Researcher: Which surface does this 93-residue minibinder cover on its target, a bacterial D-alanyl-D-alanine dipeptidase?

The target sequence is MQNITTRGIPKAGLPDGFVYIDELIPDCIIDAKYAGTDNLFGRTIAGYNQPLVVMTKEVAEGCIKAAEIFRKKGYLMKFFDSYRPQRAVDDFVKWGKDLQDERRKPIHYPNEEKQSMFEKGYIDKLSGHTRGCAVDLTLVNMKTWQEIDAGSIFDFMDARSNHGAAGLTKEQEDNRKLLMNVMCSCGFIPYQYEWWHYIIQPEPYPETYFDFPVE

The starting binder is DRADERLRDLFRRFLREFLPDEDDVRDALELQDELGNPFSGMFSFLDENNFFDDPDLDEDERERRREDFDEAFDRLLAEYWEIMEESGRLRRR

Modeller: It covers the target helix bearing K177, M180, N181 and C184, the strand bearing I189 and P190, and nearby loops. All structures and binding effects here are computed, not observed.

Researcher: Is the binder with F43->N predicted to be stronger or weaker than the starting design?

Modeller: Far weaker. F43, in the binder's third helix, rests against target N181, C184 and S185. With asparagine there is no reliable pose to inspect, but a small polar group probably cannot replace the ring's broad surface. F43 stays.

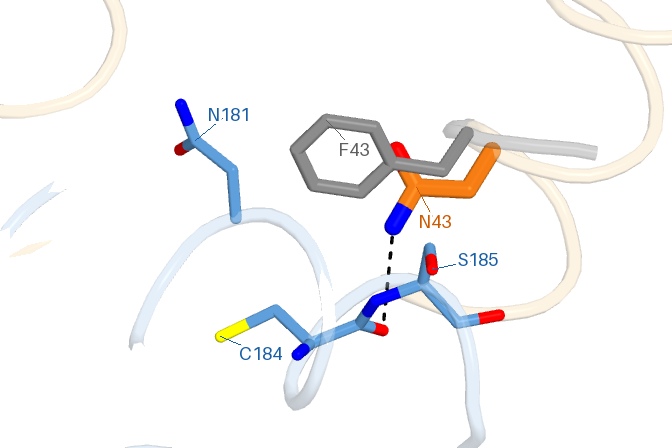
F43->N beside target N181, C184 and S185, with the old side chain gray, the new one orange and target residues blue. Only one of the repeated predictions is pictured each time, with dashes for its possible hydrogen bonds; the description keeps to bonds found in a majority of the models.

Researcher: True or false: D70->N lowers predicted binding.

Modeller: False, it raises it, and this becomes the best design so far. In the binder's fourth helix, either residue lies against target K177 and hydrogen-bonds to N181. The contacts don't explain the gain, though the position evidently needs no negative charge.

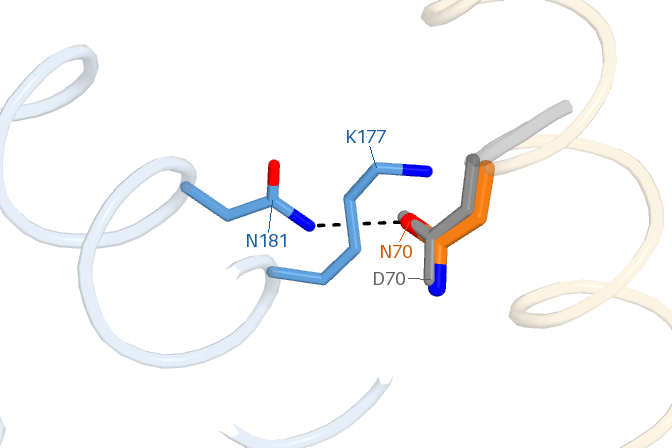
D70->N with target K177 and N181.

Researcher: What happens to predicted binding with F43->L?

Modeller: It is roughly unchanged from the best design so far. Leucine still meets target C184 and S185 but no longer reaches N181. Its nonpolar bulk may preserve what asparagine could not. F43 is kept.

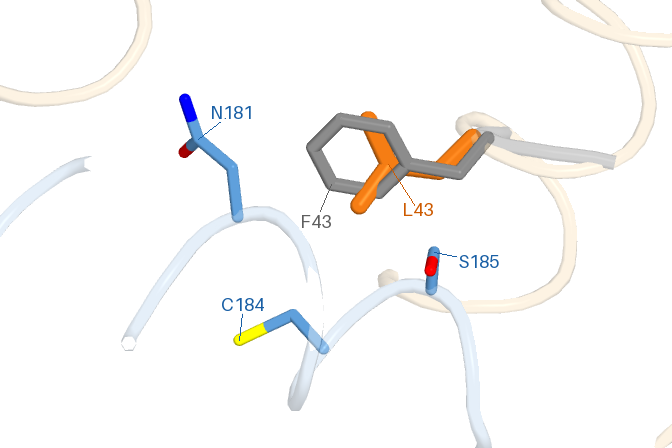
F43->L with target N181, C184 and S185.

Researcher: Is R93->Y bad news for predicted binding?

Modeller: Neither bad nor good, so R93 remains. This last binder residue gives up a salt bridge to target E194 and a hydrogen bond to S127, but also escapes the like charge of target R84. Tyrosine keeps the backbone bond to G128 and contact with Y191, and adds C133, H197 and I199. The gains and losses may cancel.

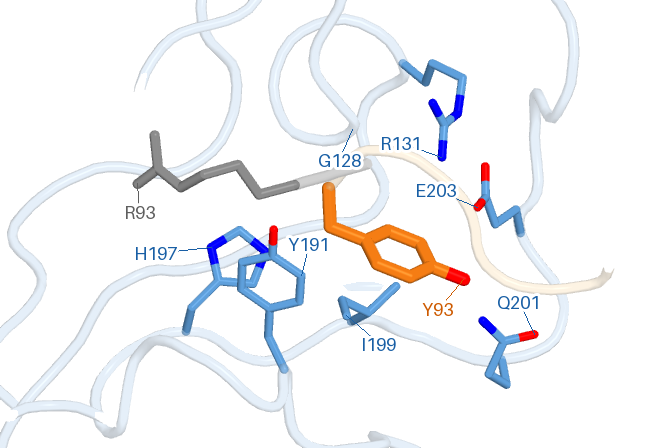
R93->Y among target G128, R131, Y191, H197 and I199.

Researcher: Does W81->V give a stronger or weaker binder in the predictions?

Modeller: A much weaker one. W81, in the binder's fourth helix, spreads across target H163, P190 and Q192. The valine design cannot be placed with confidence, plausibly because so short a side chain cannot span that patch. W81 is retained.

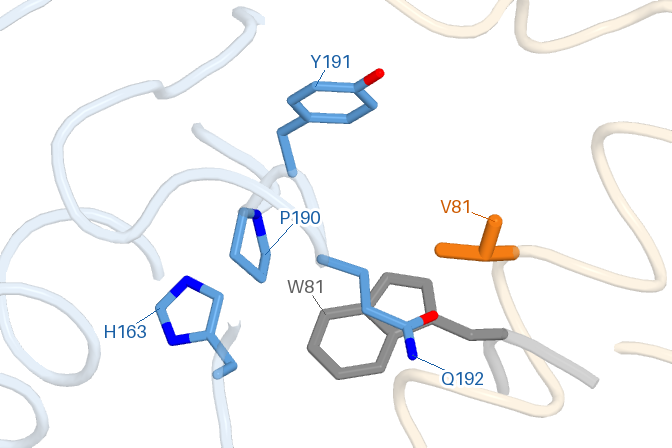
W81->V with target H163, P190, Y191 and Q192.

Researcher: True or false: L77->Q is expected to bind less tightly than the best design so far.

Modeller: True, by a wide margin. L77, a helical turn from binder W81, sits against target M180. Glutamine leaves that methionine for H163, while W81 picks up target Y191. Losing a snug nonpolar pairing is the likely cost, and the change is dropped.

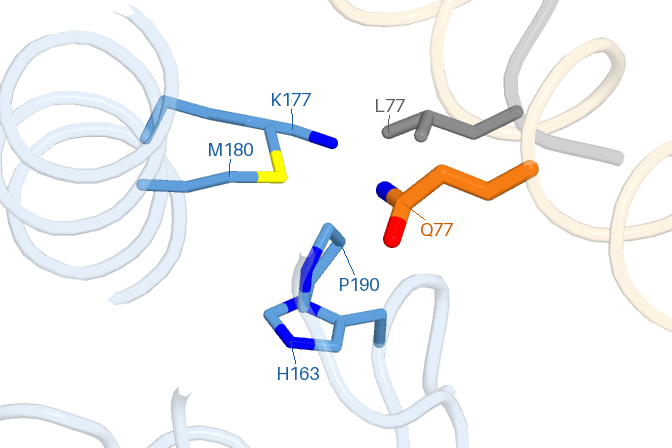
L77->Q near target H163, K177, M180 and P190.

Researcher: What do the predictions make of R66->Q?

Modeller: Binding improves, making this the best design so far. R66, earlier in the same helix, has no lasting target contact, and glutamine only grazes target N181. Elsewhere, binder P38 settles against target I189 and Q201, while binder N37 loses its hydrogen bond to G187. The benefit may be indirect, through a small shift in how the binder sits.

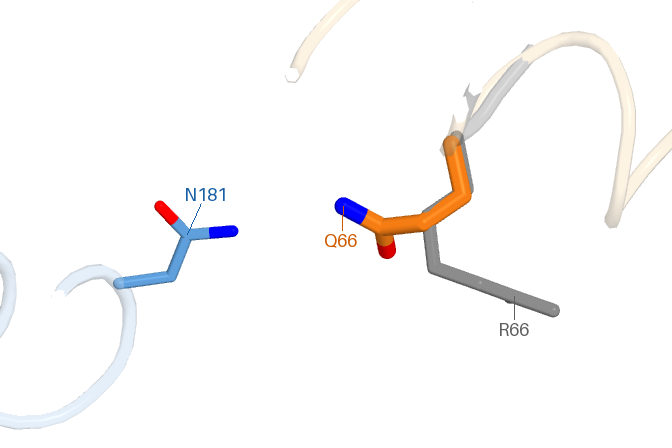
R66->Q near target N181.

Researcher: Does D74->Y spell trouble for modelled binding?

Modeller: Yes, serious trouble. D74, on the binder's fourth helix, forms a salt bridge with target K177. Tyrosine leans on K177 and M180 but cannot pair charges. Binder N37 regains its bond and Y80 meets target I189, yet P38 loses its contacts and R91 its bond to target P206. The missing charge, the extra bulk or both could be responsible. D74 stays.

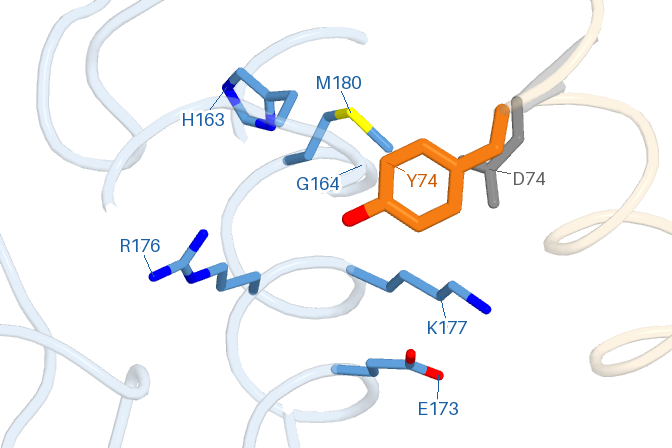
D74->Y with target residues including K177 and M180.

Researcher: Is the N37->Q design expected to be stronger or weaker?

Modeller: Stronger, and it is now the best design so far. In the loop before the binder's third helix, N37 simply rests on target Q201. Glutamine also touches G187 and hydrogen-bonds to the backbone of Q201, and binder R91 gains contact with target R131. One extra methylene seems to bring the amide within bonding reach.

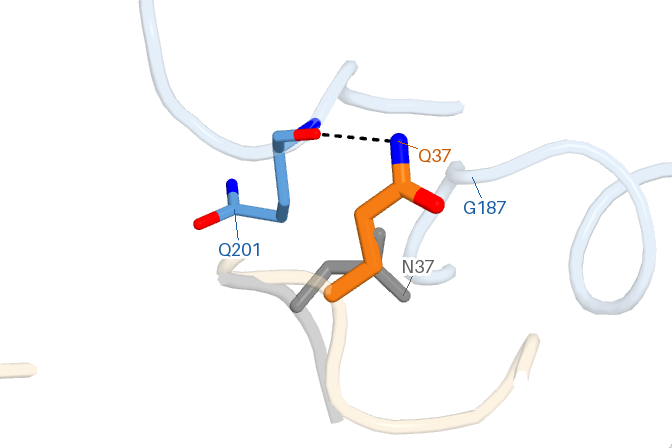
N37->Q with target G187 and Q201.

Researcher: True or false: R92->T weakens computed binding.

Modeller: False, it is about equal. R92, in the binder's tail, has no persistent partner at this stage, and threonine merely brushes target D124, L126, G128 and R131. Little appears to be lost or gained, and R92 is kept.

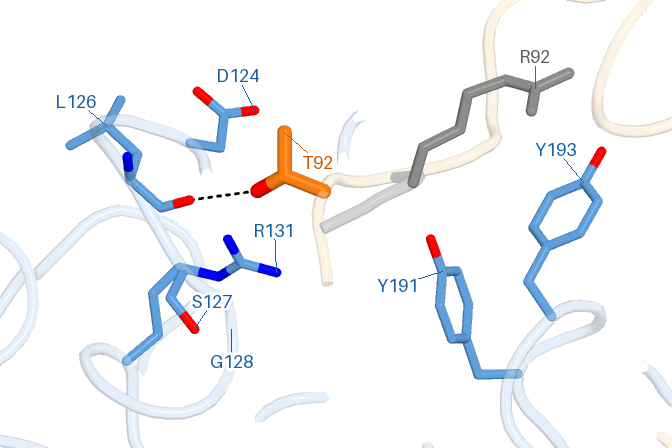
R92->T near target D124, L126, G128 and R131.

Researcher: What happens in the predictions if we go with S40->T?

Modeller: Very little. S40, in the binder's third helix, skims target C184, S185 and G187. Threonine hydrogen-bonds to the backbone of G187, but a new bond need not pay off, since polar groups must give up water to form it. The change is not carried forward.

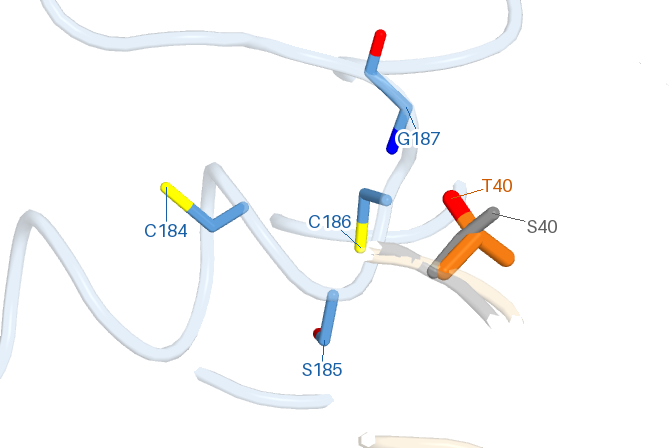
S40->T beside target C184, S185, C186 and G187.

Researcher: Is Y80->W bad news for expected binding?

Modeller: It is neither good nor bad. Y80, in the binder's fourth helix, only just reaches target I189, and tryptophan lies against it more fully. A larger ring suits that nonpolar neighbour, but the contacts don't show why it brings no gain. Y80 remains.

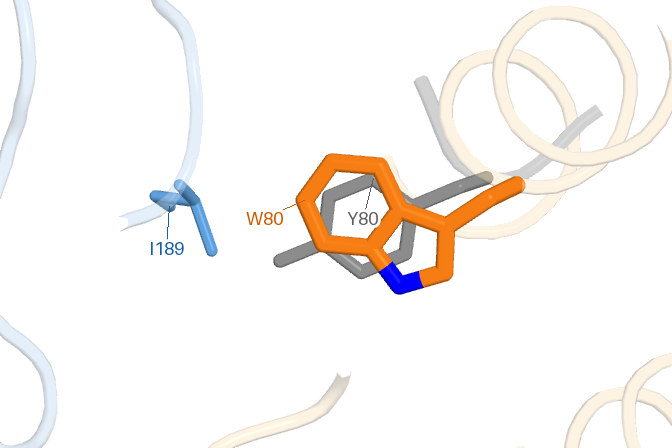
Y80->W beside target I189.

Researcher: Does W81->T come out stronger or weaker in the model?

Modeller: Far weaker. Threonine holds on to target Q192 but loses H163 and P190, and a new hydrogen bond from binder E85 to target Y193 does not make up for it. Together with valine, this suggests that a small side chain, polar or not, cannot replace the broad indole ring. W81 is kept.

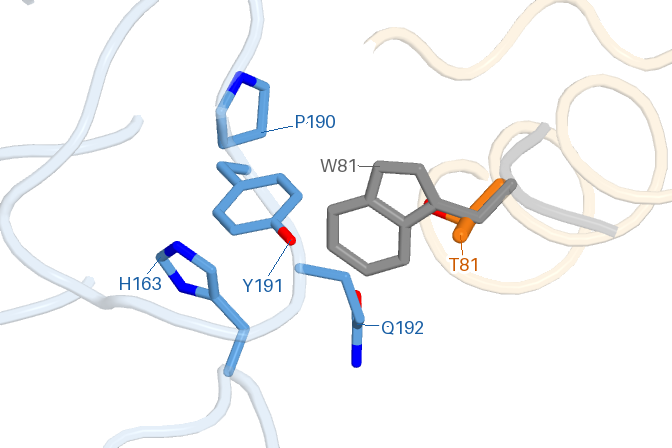
W81->T with target H163, P190, Y191 and Q192.

Researcher: True or false: R91->P is predicted to loosen binding.

Modeller: False, it stays about level. R91, in the binder's tail, forms a salt bridge with target E203 and hydrogen bonds with P206 and Y209, but lies against the like-charged R131. Proline exchanges all that for contact with I199. Relief from repulsion may offset the loss, or those exposed bonds may be worth little. R91 stays.

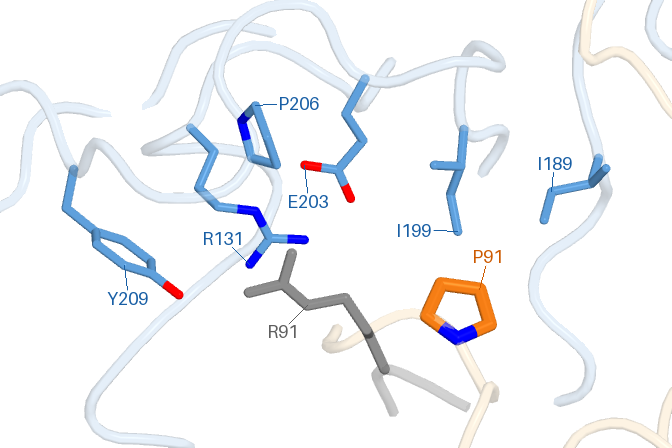
R91->P among target R131, I199, E203, P206 and Y209.

Researcher: What does R62->I do to predicted binding?

Modeller: It leaves it roughly as it was. Neither residue keeps any contact with the target from this early part of the binder's fourth helix, which fits the lack of effect. The change is not kept.

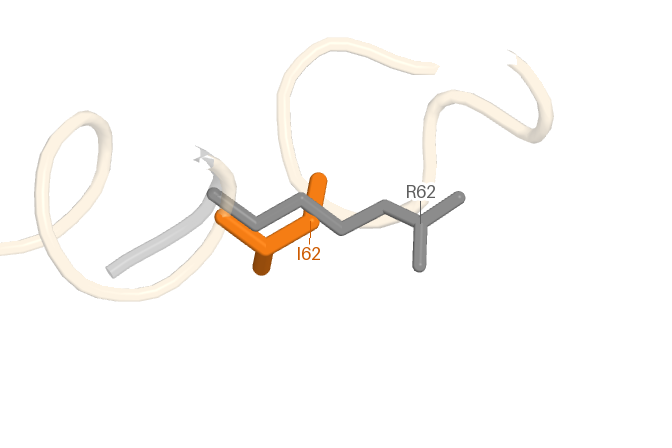
R62->I, with no target residue close enough to be drawn.

Researcher: Is F43->L bad news for predicted binding now that the binder carries Q37 and Q66?

Modeller: Yes, this design is weaker than the best so far. As before, leucine keeps target C184 and S185 and loses N181, so those contacts don't explain why the change was tolerated earlier. A substitution's effect can depend on the rest of the binder. F43 stays.

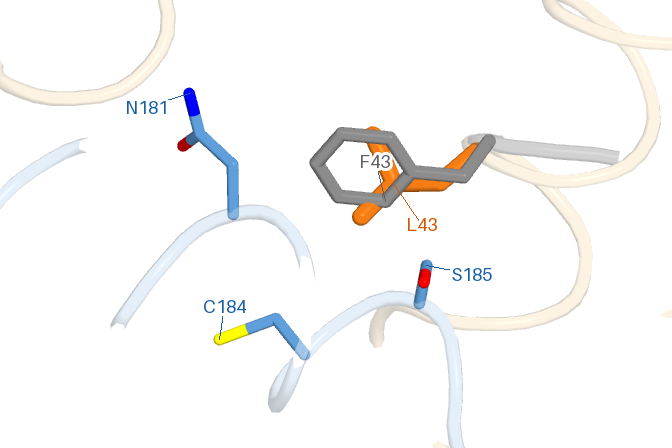
F43->L in the binder carrying Q37 and Q66, with target N181, C184 and S185.

Researcher: Is the E67->D design modelled as stronger or weaker?

Modeller: Neither, it is about on par. Both acids form a salt bridge from the binder's fourth helix to target K170. The shorter aspartate also sits near the like charge of target D174, at no evident cost. E67 is retained.

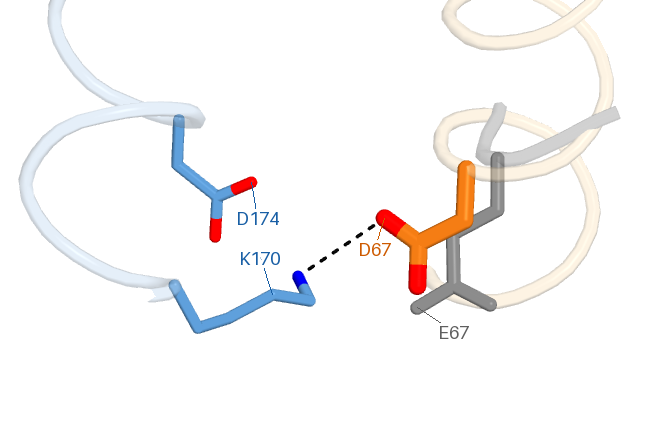
E67->D with target K170 and D174.

Researcher: Which design is best overall?

Modeller: The one combining D70->N, R66->Q and N37->Q. It is predicted to bind far better than the start, with a confidently modelled interface.

Its sequence is DRADERLRDLFRRFLREFLPDEDDVRDALELQDELGQPFSGMFSFLDENNFFDDPDLDEDERERRQEDFNEAFDRLLAEYWEIMEESGRLRRR

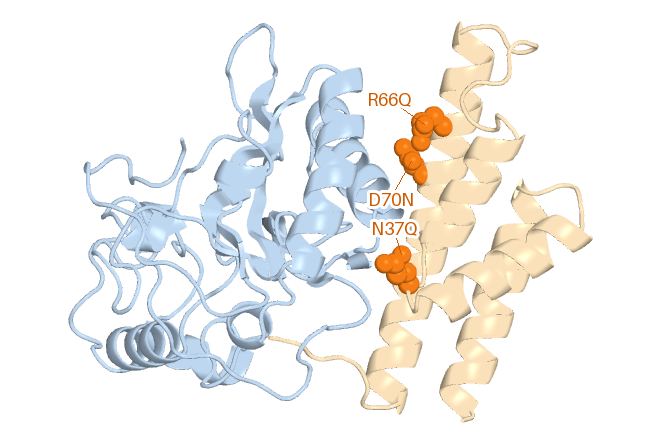
The final complex, with the target pale blue, the binder pale orange and side chains that differ from the start as orange spheres.

Researcher: What does this target want from a binder?

Modeller: The predictions favor large nonpolar side chains at the centre: binder F43 against target N181, C184 and S185, L77 against M180 and P190, and W81 across H163, P190 and Q192. Binder P38, F39 and F73 add packing, though their importance is untested.

Around that core, they favor an acid at binder position 74 facing target K177, and neutral amides at 70 and 66 near target N181 and at 37, where glutamine reaches the backbone of target Q201. Either acid serves at 67, opposite target K170. Binder positions 40, 62, 80 and 91 to 93 tolerate the changes tried, without benefit.

They argue against small side chains at 81, polar amides at 43 or 77, and tyrosine at 74. Even leucine at 43 is a risk, since it is predicted to weaken the final design.